# Shaping a minibinder for a cupin protein

Our target is a cupin type-2 domain-containing protein from Pseudomonadota: MSRFPMLCLALCLATGTAAAGEGPPQPSVTPLMTQPLQDYPGKEVAVIVVDYPPGGADPVHRHNAHGFVYVLQGSIVMGVRGGQPVTLGPGQTFHEGPDDVHTIGRNASAAEPARFLVFLLKNRGEAILTPQR

Our starting binder has 90 residues: DEQVKQIKEQFKGMSEEELNILFNGMEAINKYMAKQLKGNPKIKKAEKLAKKLKKDVKEKGTANPKDFLKLMKLLAELMVEAYEKQKAQQ

Computed backbone of the complex, before any changes:
Amino acid sequence: MSRFPMLCLALCLATGTAAAGEGPPQPSVTPLMTQPLQDYPGKEVAVIVVDYPPGGADPVHRHNAHGFVYVLQGSIVMGVRGGQPVTLGPGQTFHEGPDDVHTIGRNASAAEPARFLVFLLKNRGEAILTPQR
Amino acid sequence: DEQVKQIKEQFKGMSEEELNILFNGMEAINKYMAKQLKGNPKIKKAEKLAKKLKKDVKEKGTANPKDFLKLMKLLAELMVEAYEKQKAQQ
């Protein structure tokens, strides 16, 4: 078993599947911090930065958490099931709760990237994002 | 003590830009909560902590882990209170 990725060409071919290239460009997620809340057993705060490439979008999902979005760069469209979608620019915010389904999360631009911070008050051991049908 | 030590190590691994992103975001949460929870005493406490954290990053390139923990707890509580108030008004 070789542990050297000296065959980067093979990895590029494997990552170039047609299925991966047909949806919107995928967001990238950078964890900044996760901290348990000692006074609230089973709860934690997770803080992430999300980058949307131009035209990027999230699938429909839920966080099962109190979530707070803060836009750093570019413009995004955010919405939950049963609510009106909103377009947000830098310094603007979006708030969702544990019962919300995040139905719209996308870059508002096909030409420019977007970046935002997410604070999640969540249950420990649960995923940050759970896909929804 | 253990949590403070872990946060101190996490801050060492974060750039000044990442620390600014974190604390500007926490300040934005508190400003949102101030609109939702007018008069809640946690708002002023969180405001003072957010300002101190931001000032420390600007002047010292780092931040006090204990101040961060206090702010994180206050904001978590405020986020829950604001959400439940909004749900109760529907």

The site is mostly β-strand. Binder helix 1 follows target Met33 to Pro36, helix 2 covers a hydrophobic patch around target Phe68, Tyr70 and Phe119, and helix 4 reaches the target loops bearing Asp39 and Pro98. Every structure and binding effect here is computed, not measured, and may be mistaken.

Each step changes the parent sequence, our best binder so far. Replaced residues are the binder's, and the residues they contact are the target's.

## Step 1

We begin with glutamate in place of Gln3, serine in place of Gln6, phenylalanine in place of Met14 and alanine in place of Gly25. Gln3 hydrogen-bonds to target Pro36's backbone; the others make little contact.

This variant shows better predicted binding and becomes the parent sequence. Glu3 bonds to target Gln38's backbone and Ser6 to Gln35. Phe14 meets Leu32 and Met33, and Ala25 meets Tyr70 and Leu117, though binder Glu18 leaves Leu32. Both bonding and fuller packing may contribute.

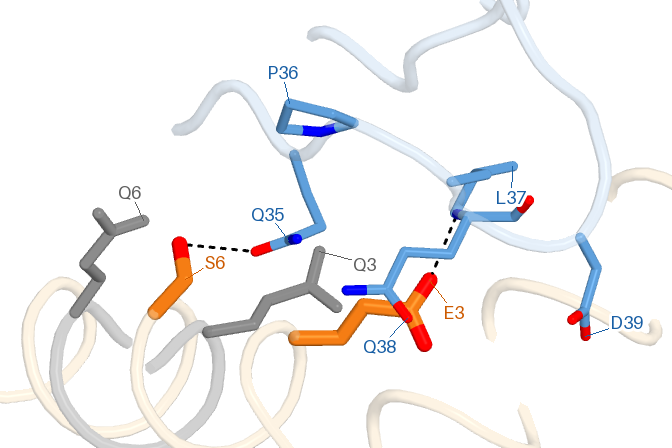
Glu3 and Ser6 near target Gln35 and Gln38, with old side chains gray, new ones orange and target residues blue. In every panel, a dashed line is a polar contact in that particular model; only those that persist from model to model count as bonds in the text.

## Step 2

Next come aspartate in place of Glu3, histidine in place of Ala25 and glutamine in place of Met26. The originals touch target Gln38, Tyr70 with Leu117, and Phe119, respectively.

A note on this trio: predicted binding goes down sharply. No reliable pose emerges; perhaps the hydrophobic patch resists polar side chains.

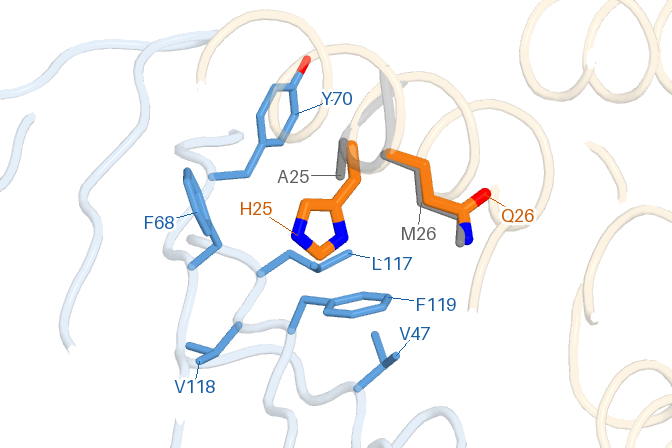
His25 and Gln26, overlaid on the parent's pose, near target Tyr70 and Phe119.

## Step 3

Now take valine in place of Lys73, which salt-bridges to target Asp39, and isoleucine in place of Tyr83, which lies against His66, Gly97 and Pro98 and hydrogen-bonds to Asp99.

We try both; binding drops steeply, per the model. The binder's placement is uncertain, but neither replacement can make those polar links.

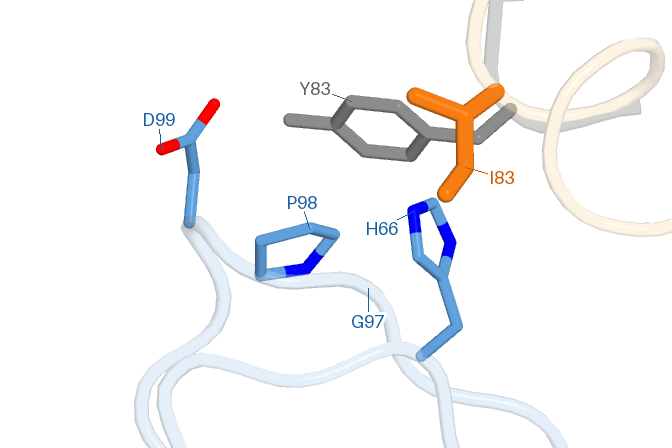
Isoleucine in place of Tyr83, overlaid on the parent's pose, near target His66 and Asp99.

## Step 4

Here we have asparagine in place of Glu2, phenylalanine in place of Ile21, leucine in place of Ile29 and glutamine in place of Tyr83. In order, the originals graze target Gln38, touch Leu72, cover Phe68 and Phe119, and bond to Asp99.

The variant shows poorer predicted binding. Without a dependable structure, contacts cannot tell us why.

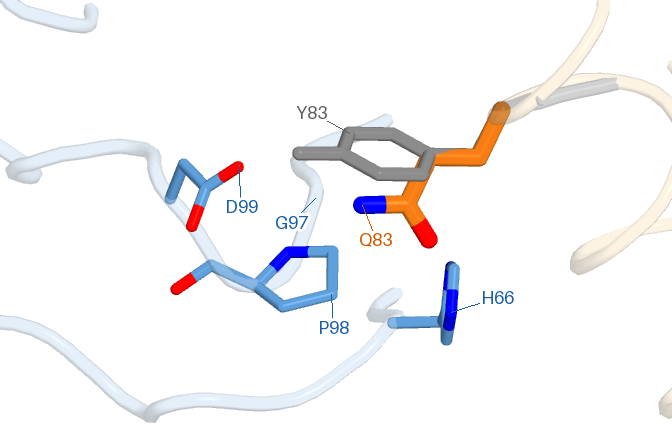
Glutamine in place of Tyr83, overlaid on the parent's pose, near target His66 and Asp99.

## Step 5

Consider tyrosine in place of Phe11, histidine in place of Leu22, glutamine in place of Asn24 and methionine in place of Tyr83. Their present partners include target Met33, Val47, Tyr70 (faintly) and His66, respectively.

Note the prediction: binding goes down. The binder sits differently, with Tyr11 disengaged, His22 on target His66 and Leu121, Gln24 along Leu37 to Tyr40, and Met83 on Leu32 and Val49. The original fit appears disrupted.

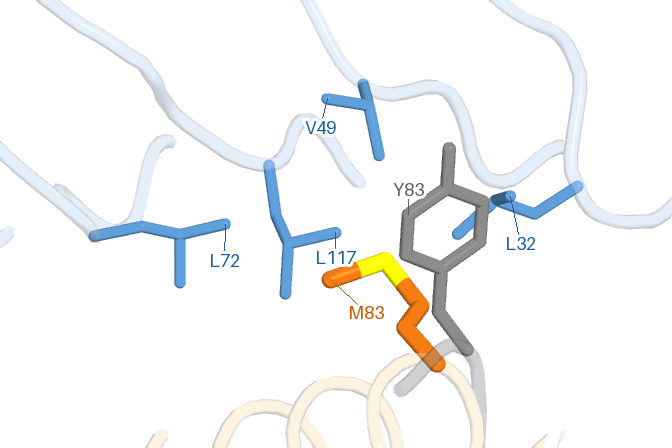
Methionine in place of Tyr83 near target Leu32 and Val49, with the old binder overlaid on the new pose.

## Step 6

We put phenylalanine in place of Leu22, glycine in place of Asn24, isoleucine in place of Val80 and tyrosine in place of Lys87. The originals respectively touch target Val47, graze Tyr70, touch His66 and salt-bridge to Asp99.

With these tried, modelled binding drops, and the pose is unresolved. Glycine may loosen the helix, and tyrosine lacks the bridging charge.

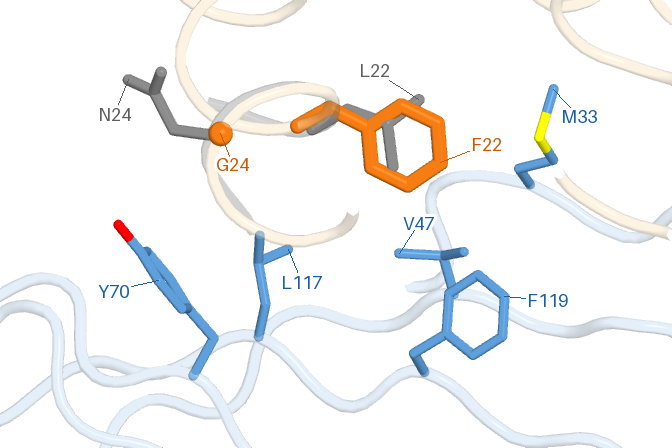
The changes to Phe22 and Gly24, with target Val47 and Tyr70.

## Step 7

Now it is glutamine in place of Glu3, beside target Gln38, and threonine in place of Gln36, which has no regular partner.

The variant shows essentially unchanged predicted binding, so the parent sequence stays. Gln3 adds a bond to target Gln38's side chain, and Thr36 remains free. The negative charge seems dispensable.

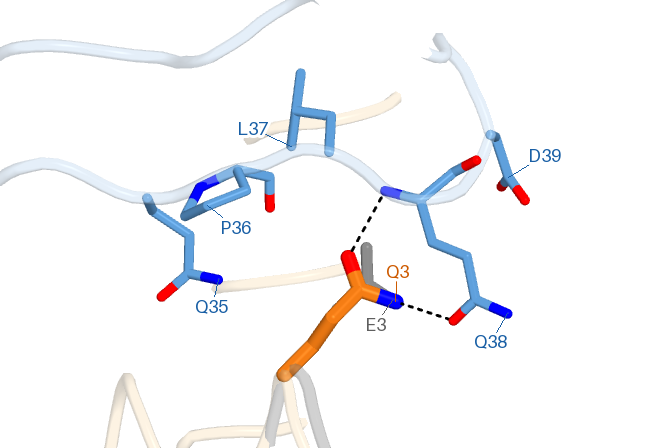
Glutamine in place of Glu3, near target Gln38.

## Step 8

Take tyrosine in place of Glu3, valine in place of Met72 and phenylalanine in place of Tyr83. Glu3 bonds to target Gln38, Met72 touches Gln35 and Val45, and Tyr83 bonds to Asp99.

A note on these changes: predicted binding goes up, and all three carry forward. Tyr3 rests on target Pro36 and Gln38, Val72 keeps Val45, and binder Leu69 picks up Gln35. Phe83 keeps only His66 and Pro98, and binder Phe14 leaves target Met33. The new packing may outweigh these losses.

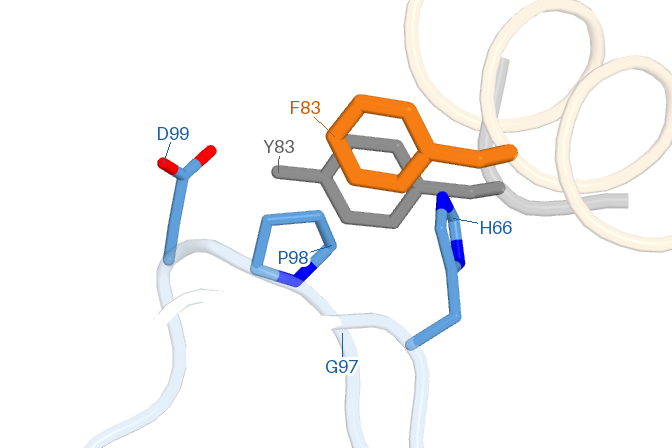
Phenylalanine in place of Tyr83, near target His66 and Pro98.

## Step 9

Next are valine in place of Ile29 and isoleucine in place of binder Met33. Both originals touch target Phe68, and Ile29 also reaches Phe119.

We try the pair; binding drops heavily, per the model, with no trustworthy pose. Both replacements are hydrophobic, so reach and shape probably matter too.

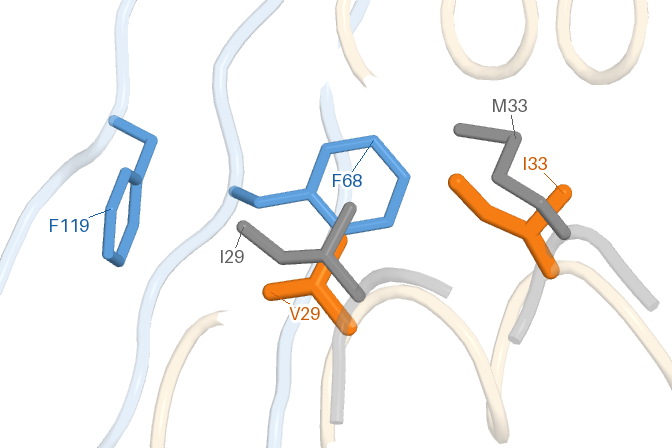
The changes to Val29 and Ile33, with target Phe68 and Phe119.

## Step 10

What about leucine in place of Phe11, which touches target Met33, and arginine in place of Lys87, which pairs with Asp99?

The variant shows much poorer predicted binding and cannot be placed reliably. Hydrophobicity and charge are preserved, so geometry is a plausible cause.

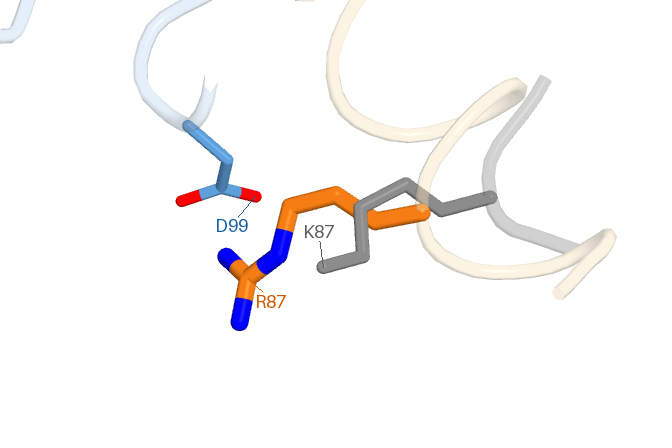
Arginine in place of Lys87, overlaid on the parent's pose, near target Asp99.

## Step 11

We put glutamine in place of Tyr3, aspartate in place of Tyr32 and valine in place of Ala76. Tyr3 touches target Pro36 and Gln38, Tyr32 covers Phe68 and His95, and Ala76 meets Leu121.

Note the prediction: binding roughly stays put, and we keep the parent sequence. Gln3 bonds to target Gln38 and Val76 adds Leu37 and Tyr40, but Asp32 misses His95 and binder Glu77 loses its Tyr40 bond. Gains and losses may cancel.

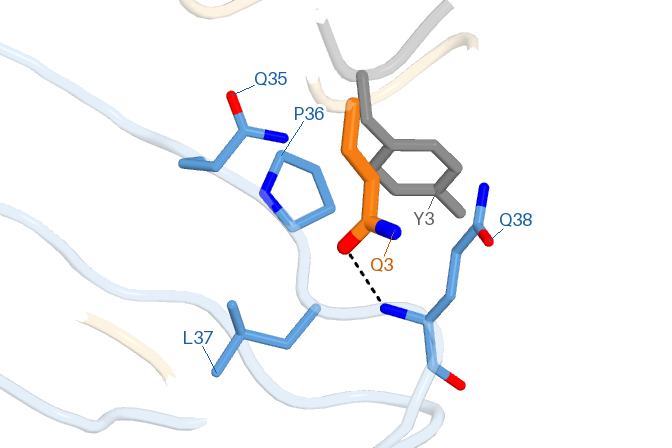
Glutamine in place of Tyr3, near target Pro36 and Gln38.

## Step 12

Now come glutamate in place of Ile21, which touches target Leu72, and tyrosine in place of Phe83, which touches His66 and Pro98.

We try both; binding rises strongly, per the model, giving a new parent sequence. Glu21 keeps target Leu72, while Tyr83 regains Gly97 and the Asp99 bond. Binder Phe14 recovers target Met33, and binder Tyr32 bonds to His95. The restored hydroxyl plausibly helps, though we cannot separate its effect from glutamate's.

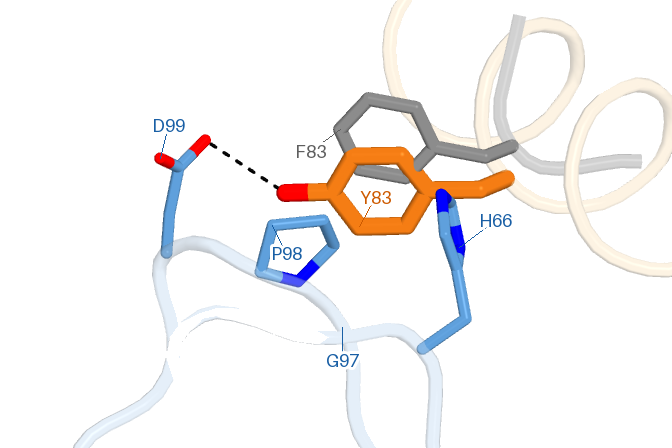
Tyrosine in place of Phe83, near target His66 and Asp99.

## Step 13

Consider tyrosine in place of Glu21, arginine in place of Lys73 and threonine in place of Tyr83. Their current partners include target Leu72, Asp39 and Asp99, respectively.

The variant shows far poorer predicted binding. Tyr21 keeps target Leu72, but Arg73 touches Asp39 without a salt bridge, Thr83 reaches only His66, and binder Glu77 loses its Tyr40 bond. Helix 4 seems to lose its hold on both loops.

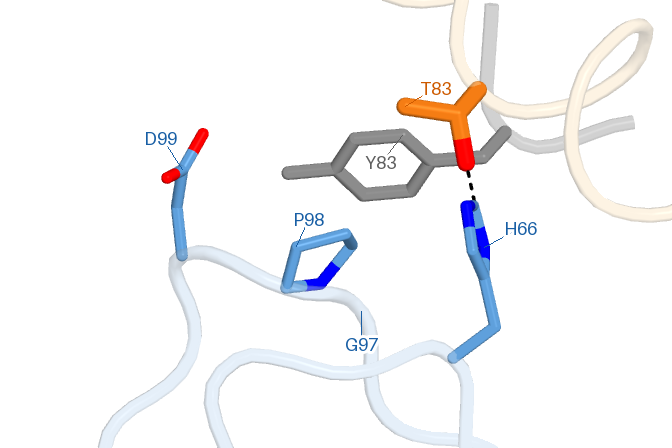
Threonine in place of Tyr83, with target His66 and Pro98.

## Step 14

Here we have tryptophan in place of Phe14, tyrosine in place of Asn24 and methionine in place of Tyr32. Phe14 covers target Leu32 and Met33, Asn24 touches Tyr70, and Tyr32 meets Phe68 and His95.

A note on this set: predicted binding goes far down. Trp14 trades target Met33 for Phe4, Tyr24 only brushes Tyr70, and Met32 packs without bonding to His95. A new His95 bond from binder Gln36 apparently cannot compensate.

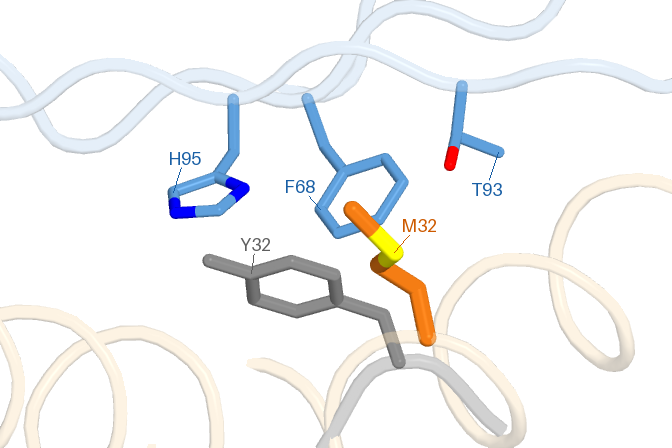
Methionine in place of Tyr32, near target Phe68 and His95.

## Step 15

Take proline in place of Tyr3, leucine in place of both Ala28 and Ala76, and tyrosine in place of Glu77. The originals touch target Pro36 with Gln38, Tyr70, Leu121 and Tyr40, respectively.

With these tried, modelled binding plunges, leaving no credible pose. The leucines may crowd the interface, or proline may disturb helix 1.

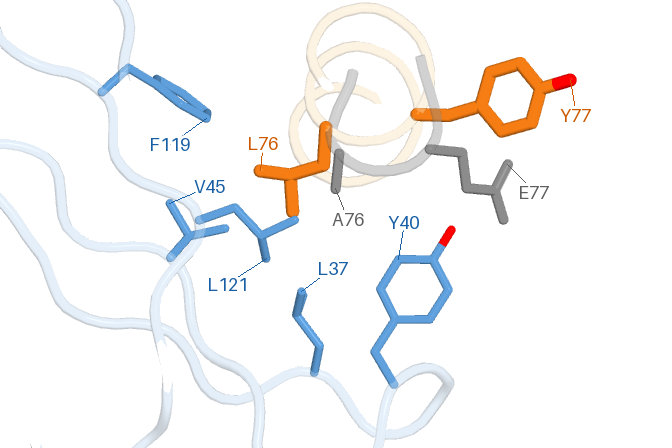
The changes to Leu76 and Tyr77, with target Tyr40 and Leu121.

## Step 16

Next is threonine in place of both Tyr3 and Ser6, with methionine in place of Asn24. Tyr3 lies on target Pro36 and Gln38, Ser6 bonds to Gln35, and Asn24 touches Tyr70.

The variant shows much poorer predicted binding. The pose shifts, neither threonine holds a contact, and Met24 only skims target Tyr70. Binder Gln10 loses its hydrogen bonds, suggesting helix 1 has slipped.

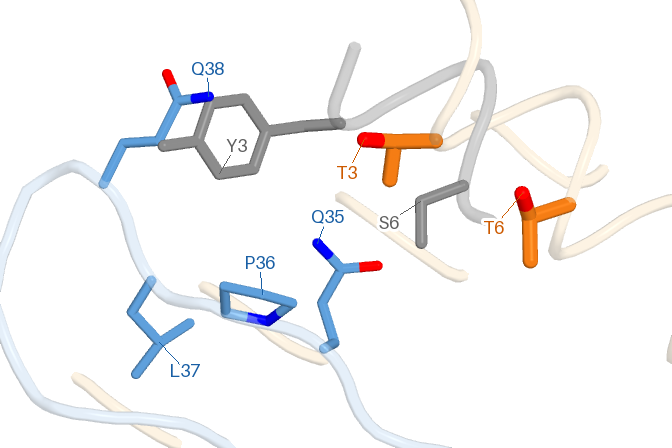
The changes to Thr3 and Thr6, with target Gln35 and Gln38.

## Step 17

Now we put methionine in place of Gln10 and serine in place of Ala76. Gln10 touches target Met33 and bonds to Gln35 and Thr34's backbone; Ala76 meets Leu121.

Note the prediction: binding goes down sharply. In a shifted pose, Met10 keeps only target Met33, Ser76 makes glancing contacts, and binder Ser6, Ile7 and Phe11 lose contacts. Glutamine's amide probably helps align helix 1, though serine may also suit its hydrophobic neighbours poorly.

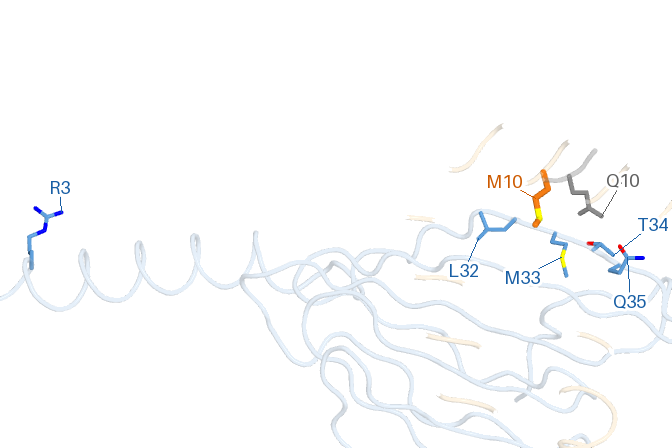
Methionine in place of Gln10, with target Met33, Thr34 and Gln35.

## Step 18

Consider glutamine in place of Tyr3, valine in place of Ile7 and glycine in place of Tyr32. Tyr3 touches target Pro36 and Gln38, Ile7 touches Met33 and Gln35, and Tyr32 covers Phe68 and His95.

We try these; binding drops steeply, per the model. Gln3 bonds to target Pro36's backbone, but Val7 scarcely reaches Gln35, and Gly32 holds nothing. Binder Ser6 and Gln10 lose their Gln35 bonds. The smaller side chains likely leave gaps.

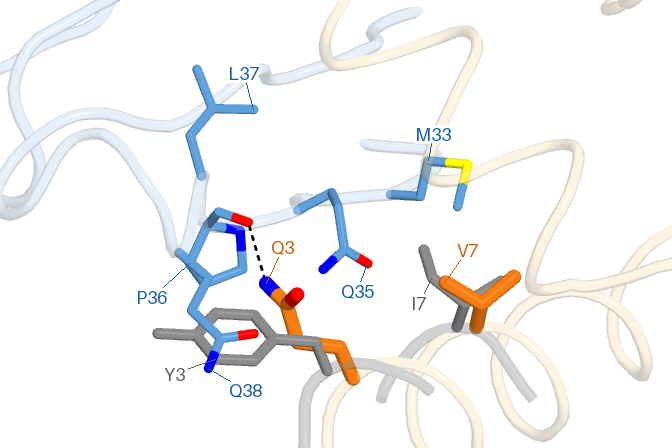
The changes to Gln3 and Val7, with target Gln35 and Pro36.

## Step 19

Again we put glutamine in place of Tyr3 and valine in place of Ile7, along target Met33 to Gln38. With them come alanine in place of Ser6, which bonds to Gln35, and phenylalanine in place of Gly13, which has no regular partner.

The variant shows far poorer predicted binding. Phe13 finds target Pro5, but the other three largely disengage, and binder Gln10 loses its Gln35 bond. A looser helix 1 is a likely reason.

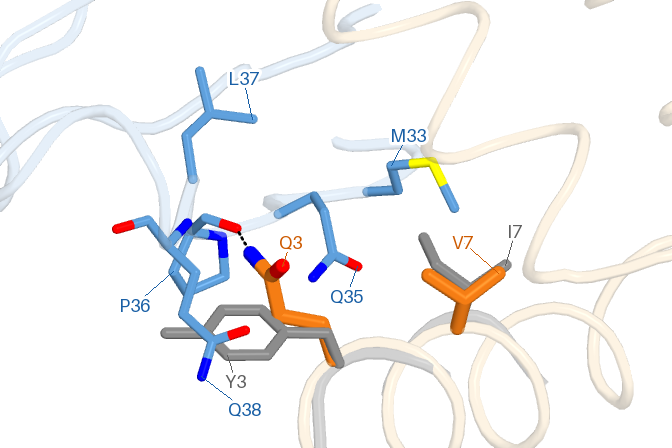
The changes to Gln3 and Val7, with target Met33 and Gln35.

## What the predictions favor

Our best design comes from step 12, and is predicted to bind far better than the start: DEYVKSIKEQFKGFSEEELNELFNAMEAINKYMAKQLKGNPKIKKAEKLAKKLKKDVKEKGTANPKDFLKLVKLLAELMVEAYEKQKAQQ

It carries Tyr3, Ser6, Phe14, Glu21, Ala25 and Val72, and its interface is modelled with confidence.

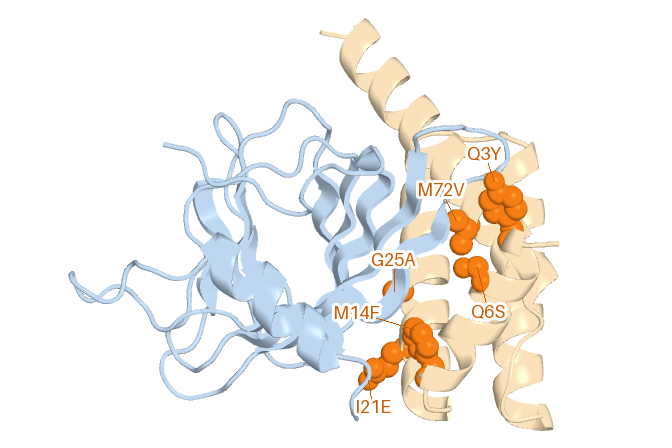
The final complex, with the target pale blue, the binder pale orange and changed side chains as orange spheres.

Because the changes come in groups, individual preferences remain inferences. Along target Leu32 to Gln38, the predictions favor hydrogen bonds from binder Ser6 and Gln10, supported by packing from Tyr3, Ile7, Phe11 and Phe14. Over the target's aromatic patch, they favor a small Ala25, hydrophobic Met26, Ile29 and Met33, and Tyr32 bonding to target His95. On helix 4, they favor Lys73 and Lys87 opposite target Asp39 and Asp99, Glu77 against Tyr40, and Tyr83 spanning His66 and Asp99.

They argue against polar changes over the hydrophobic patch, non-aromatic residues at binder position 83, and losing the bonds to target Gln35. Even conservative swaps, such as arginine for an interface lysine or valine for isoleucine, accompany large predicted losses.